# Refining a minibinder against 3-isopropylmalate dehydratase

The starting design was an 82-residue minibinder whose three helices lay against 3-isopropylmalate dehydratase from Hyphomicrobiales.

Target sequence: MTPIDRLTARAVPLPAANMDTDQIFPARYMSRPRSGGFADLAFRDHRFTADGATKPDFVLNQPAYAGARILVAGKNFACGSAREQAVHALLDYGFRAVIAESLGDIFASSAPENGLLAVAVGPEAAQAIQQRLAAEPGLALTVDLERRSIEVPGLGMIAFAISERRREMLMHGLDPLSQLLLMEPRIAAYEAAHDTAMPD

Starting design: SKRRKKFRKIKKRLKRYVKMIKKEIPKAKNQSKEFMDDAKFLLKVAQKFLDEVKDSDDEKDLKSAKQYARIARYFLLKLLND

Helices 2 and 3 supplied most of the interface. On helix 2, F41 rested against target R165, P176, Q179 and L180, while D37 and D38 paired with target R165. Helix 3 followed a target helix, placing Y68, I71 and Y74 along the stretch from target L177 to Y190. Helix 1 reached the target's terminal loop around M198. All structures and effects on binding described here came from a predictive model, not from measurement.

1. The first design combined V45L, R73M and Y74I. V45 had touched target P176, R73 had paired with target E191 and lain against T196 and M198, and Y74 had covered target I187 and Y190. Predicted affinity decreased sharply, and the starting design remained the running best. The binder could not be placed reliably. Losing a salt bridge and a broad aromatic surface may have contributed, but no substitution was tested alone.

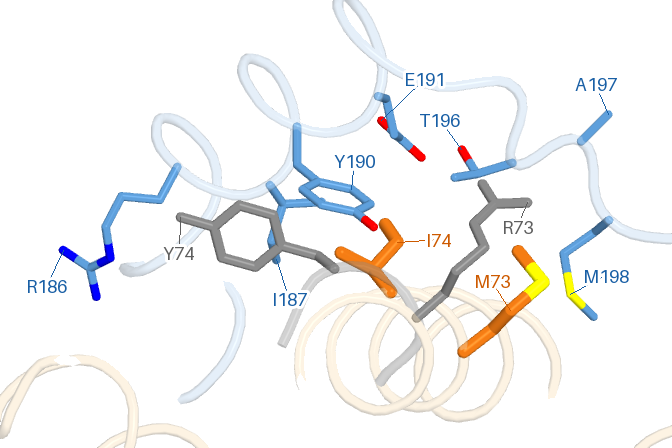
Y74I and R73M near target I187, Y190, E191 and M198, with old side chains gray, new ones orange and target residues blue. The close-ups each come from a single predicted structure, whose polar contacts are dashed; some don't hold up in repeat predictions, and the text doesn't count them.

2. Next came D37W, F41T and Y74M. D37 had formed salt bridges with target R165 and R166, F41 had occupied the patch around target P176 and L180, and Y74 had met target I187 and Y190. This design underperformed badly in silico and was dropped. No dependable binding arrangement emerged. Both designs so far had replaced Y74, which suggested, without proving, that its ring mattered.

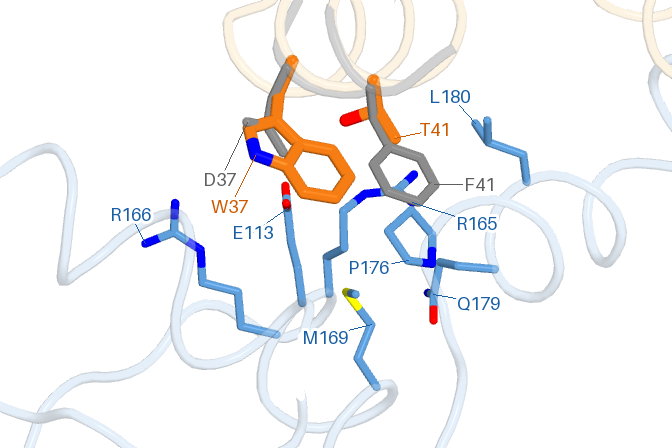
F41T and D37W beside target R165, R166, P176 and L180.

3. S64K and Q67M altered helix 3, where S64 had grazed target L177 and Q67 had leaned on target L177 and L181. The pair was predicted to stabilize the complex and became part of the running best. The partners stayed the same: K64 grazed L177, and M67 lay against both leucines. Methionine might have suited that nonpolar surface, but the contacts did not reveal the source of the gain.

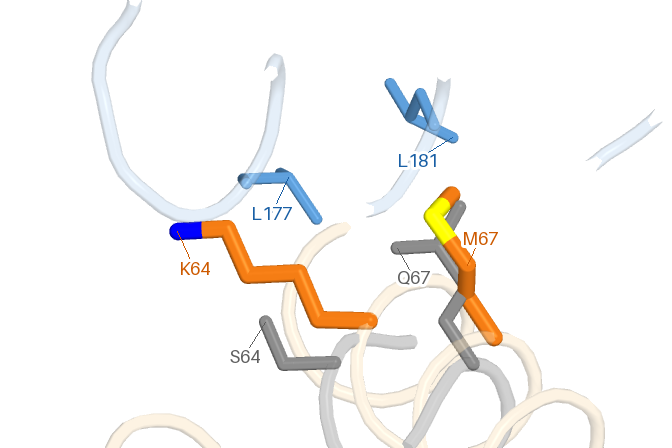
Q67M and S64K with target L177 and L181.

4. K33D and Y68F were added to that design. K33 had no lasting contact with the target, whereas Y68 had rested on target L177 and L180. Predicted affinity decreased, so neither was kept. F68 still met both leucines, but binder E34 lost its hydrogen bond to the backbone of target E164. Either the missing tyrosine hydroxyl or the charge reversal could have been responsible.

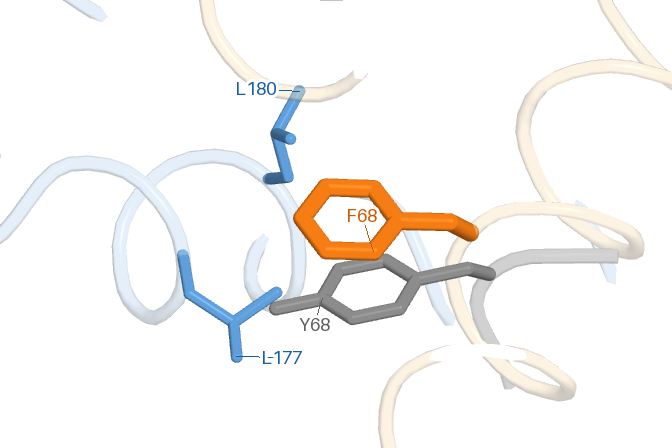
Y68F next to target L177 and L180.

5. Y17H and L77E changed residues near the target's terminal loop. Y17 had touched target M198, and L77 had touched target Y190, T196 and M198. The design performed about the same in silico, and the running best stood. H17 made no persistent contact, while E77 lay against Y190 and hydrogen-bonded to it. Binder M67, R73 and L76 lost interactions with target L177, E191 and M198, respectively. The new hydrogen bond may have offset these losses.

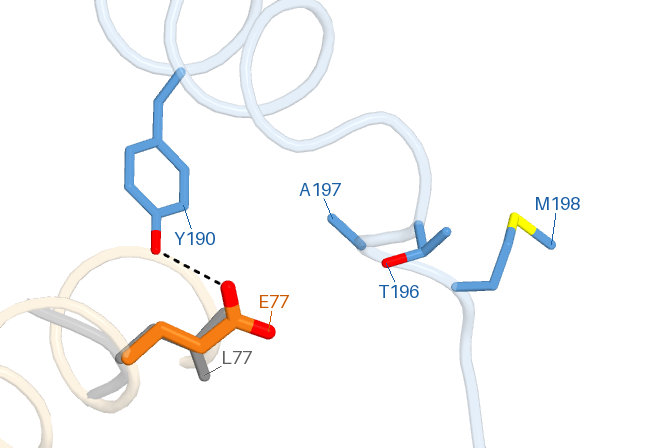
L77E among target Y190, T196 and M198.

6. The next design carried D38N, A69K and L77N. D38 had formed a salt bridge with target R165 and touched M183, A69 had no regular partner, and L77 had lain against target Y190, T196 and M198. It outperformed the running best in silico, and all three were carried forward. N38 hydrogen-bonded to R165 and still touched M183. N77 met Y190 and T196 and hydrogen-bonded to the T196 backbone. On helix 2, F41 gained target M169, K44 bonded to target S109, and K48 paired with target E84, while E34 left target S163 and E164 and D37 lost its salt bridge to target R165. The gain may have reflected this resettling of the helix, though no single substitution could be credited.

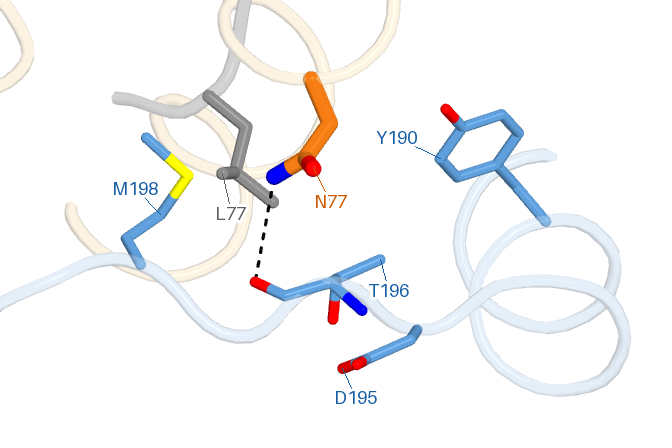
L77N alongside target Y190, D195, T196 and M198.

7. E34K, V45M and M67Q followed, the last restoring the original glutamine. E34 had only brushed target R186, V45 had touched target P176, and M67 had touched target L177. Predicted affinity increased, making this the running best. M45 reached target E113 as well as P176, Q67 retained L177, and K34 had no settled partner. The reach of the flexible methionine was a plausible cause, although the charge reversal could also have contributed. Methionine at position 67 was evidently dispensable.

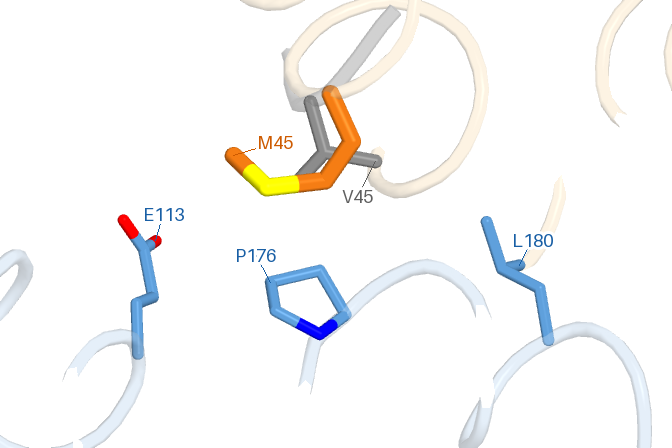
V45M near target E113, P176 and L180.

8. R13K, D37L and M45F were tried together. R13 had lain against target D200, D37 had made a backbone hydrogen bond with target R165, and M45 had spanned target E113 and P176. The set was predicted to destabilize the complex and was discarded. K13 formed a salt bridge with D200, F45 kept methionine's partners, and L37 only skimmed R165. Binder F41 gained target Q179, but K44 lost its bond to target S109. Replacing an acid with a hydrophobic group beside an arginine was one likely cost.

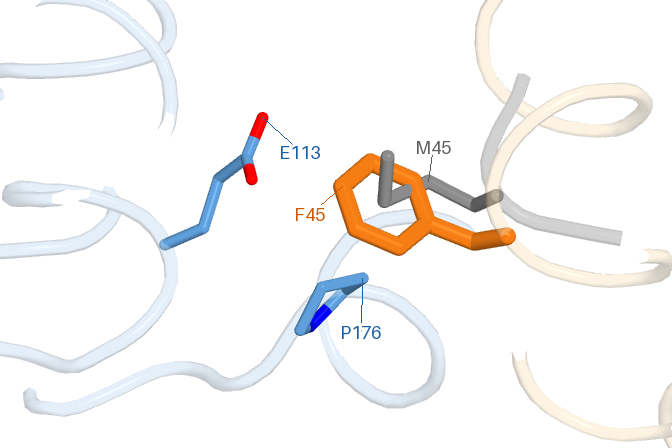
M45F beside target E113 and P176.

9. This design combined R13K, R16K and N77L. R13 had touched target D200, R16 had grazed target P199, and N77 had by now settled against target Y190, T196 and M198. Predicted affinity was essentially unchanged, and the running best was retained. The lysines made only fleeting or marginal contact, while L77 kept all of asparagine's partners. Position 77 seemed to accept either residue, which argued against L77N alone explaining the gain in design 6.

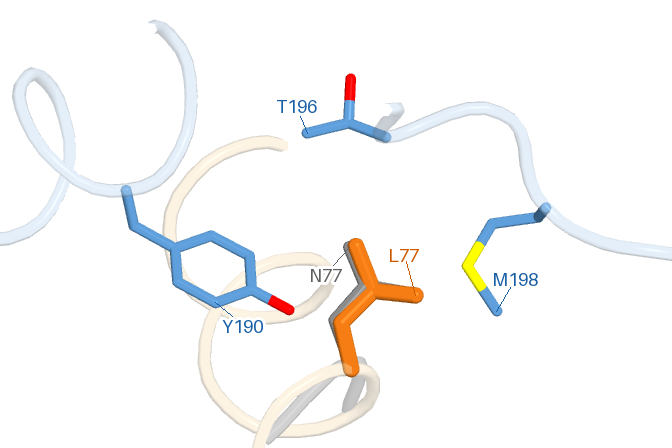
N77L with target Y190, T196 and M198.

10. Y17I, Y68Q and N81V came next. Y17 had lightly touched target M198 and D200, Y68 had rested on target L177, and N81 had brushed target Y190. The combination was expected to hurt binding greatly and was not adopted. I17 and V81 held no lasting contacts, and Q68 scarcely reached L177. Binder M45 exchanged target E113 for L177 and L180. Since Y68 had been the most firmly engaged of the three, losing its cover over the leucine was the likeliest cause.

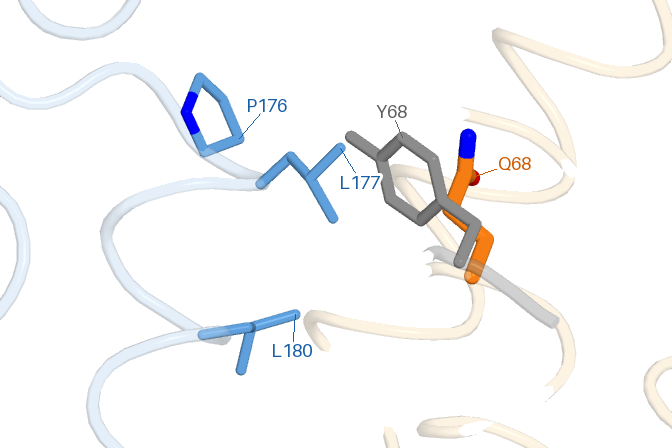
Y68Q near target P176, L177 and L180.

11. R13K and R73K exchanged arginines for lysines. R13 had contacted target D200, and R73 had contacted target M198. The pair was expected neither to help nor to hurt appreciably, so the arginines stayed. Both lysines kept those partners, and K73 added a hydrogen bond to the M198 backbone. Either long, positively charged side chain apparently sufficed beside this loop.

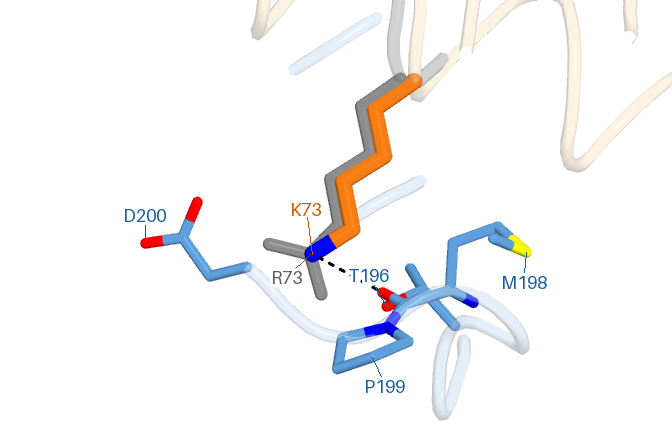
R73K alongside target T196, M198, P199 and D200.

12. Another design introduced F41E, Y68M and R70K. F41 had nestled among target R165, M169, P176 and L180, and Y68 had covered target L177. R70 had formed salt bridges with target E184 and E191 while lying against I187. Predicted affinity decreased steeply, leaving the running best in place. The modelled placement was too uncertain to assign contacts. A carboxylate in the largely nonpolar site of F41 was probably costly, although the other substitutions may have added to the damage.

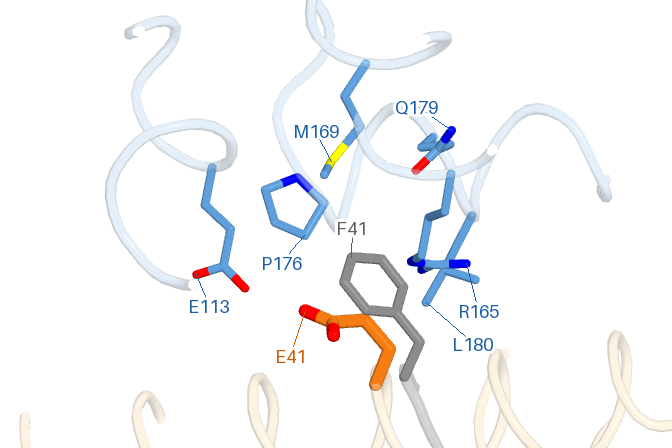
F41E among target R165, M169, P176 and L180.

13. R16Y, F41W and R73F each installed an aromatic side chain. R16 had skimmed target P199, F41 had sat among target R165, M169, P176 and L180, and R73 had touched target M198. In silico, the design underperformed and was set aside. Y16 had no regular partner, and F73 retained M198. W41 kept phenylalanine's contacts, reached target E113 and hydrogen-bonded to target Q179, but binder K44 lost its bond to target S109. The larger ring may have disturbed its neighbours, or removing positive charges near the acidic target terminus may have been unfavorable.

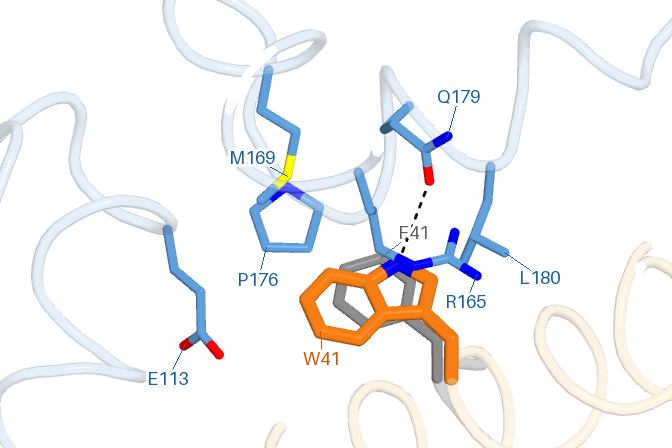
F41W with target E113, R165, M169, P176, Q179 and L180.

14. R16K and M20H were combined with D37F. R16 and M20 had made glancing contact with target P199 and M198, respectively, and D37 had its backbone hydrogen bond with target R165. These substitutions were predicted to destabilize the complex severely and were rejected. K16 and H20 had no lasting partners. F37 lay against R165 without the hydrogen bond, and binder N38 also lost its bond to that arginine, although F41 gained target E113 and Q179. As in design 8, a hydrophobic residue at position 37 appeared to disrupt polar interactions around R165.

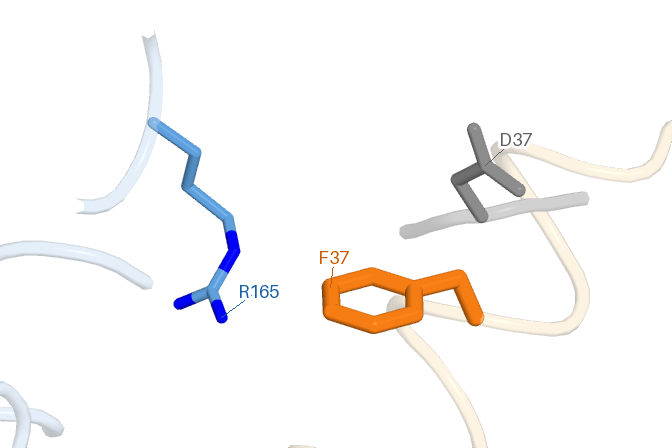
D37F next to target R165.

15. Y17F, D37E and K44R were then examined. Y17 had grazed target M198 and D200, D37 had bonded with target R165, and K44 had hydrogen-bonded to target S109 and paired with E113. Predicted affinity hardly moved, and none was carried forward. F17 rested on M198, E37 only brushed R165, and R44 kept the salt bridge alone. Binder R13, M20 and R73 gained interactions with the target's terminal loop, perhaps compensating. The tolerance of glutamate suggested that charge or polarity at position 37 mattered more than its particular hydrogen bond.

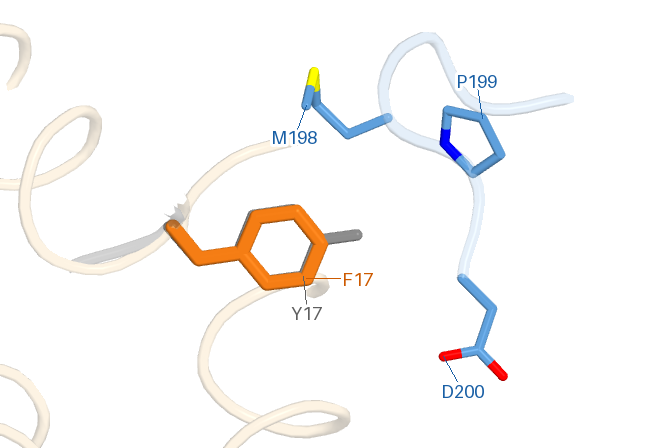
Y17F near target M198, P199 and D200.

16. R13K and Y17S both altered helix 1, where R13 had lain against target D200 and Y17 had lightly touched target M198 and D200. This design roughly matched the running best in silico and did not replace it. K13 just reached D200, and S17 had no persistent contact. The ring at position 17 therefore seemed to contribute little, strengthening the suspicion that Y68Q had been the costly substitution in design 10.

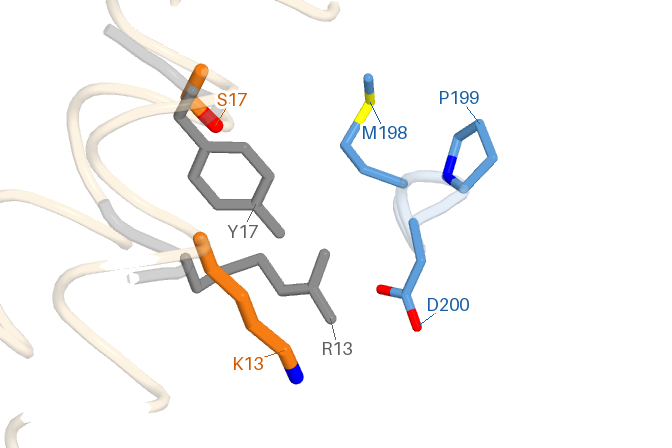
R13K and Y17S beside target M198, P199 and D200.

17. F41W, Y68F and I71W were made together. F41 had contacted target R165, M169, P176 and L180, Y68 had met target L177, and I71 had fitted among target L180, L181 and I187. The design underperformed by a wide margin in silico and was not kept. No trustworthy arrangement of the complex was obtained. Tryptophans at two positions bordering target L180 may have overcrowded the interface, but the effect of I71W was not isolated.

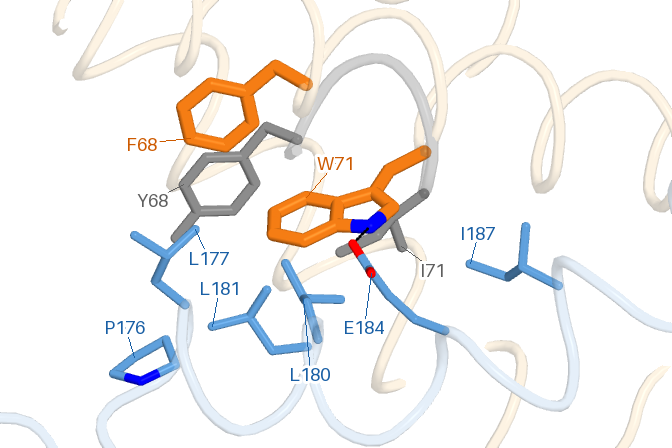
I71W and Y68F among target L177, L180, L181 and I187.

The best design overall was design 7, which carried E34K, D38N, V45M, S64K, A69K and L77N. It far outperformed the starting design in silico, and its interface was predicted with confidence.

Final design: SKRRKKFRKIKKRLKRYVKMIKKEIPKAKNQSKKFMDNAKFLLKMAQKFLDEVKDSDDEKDLKKAKQYKRIARYFLNKLLND

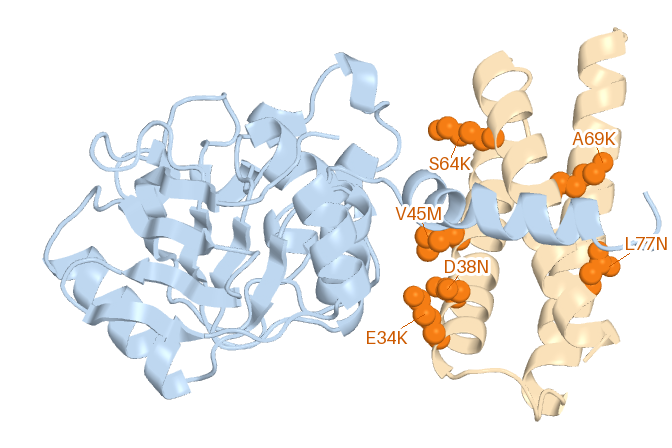
The whole final complex, with the target pale blue, the binder pale orange and side chains that differ from the start as orange spheres.

For this target, the predictions favored a closely fitted hydrophobic core on binder helices 2 and 3. It comprised phenylalanine at 41 against target M169, P176 and L180, tyrosine at 68 over target L177, isoleucine at 71 among target L180, L181 and I187, and tyrosine at 74 against target M183, I187 and Y190. Flexible methionine at 45 extended the core toward target E113. Because substitutions came in groups, these individual preferences remained inferences.

Around the core, the favored side chains were polar or charged: an acid at 37 and asparagine at 38 near target R165, basic residues at 44 and 48 facing target E113 and E84, and arginine at 70 between target E184 and E191. Binder positions 13, 17 and 77, near the terminal loop, were more permissive, and 73 accepted arginine or lysine. The predictions argued against hydrophobic residues at 37, enlarging the core with tryptophan, and replacing F41, Y68 or Y74.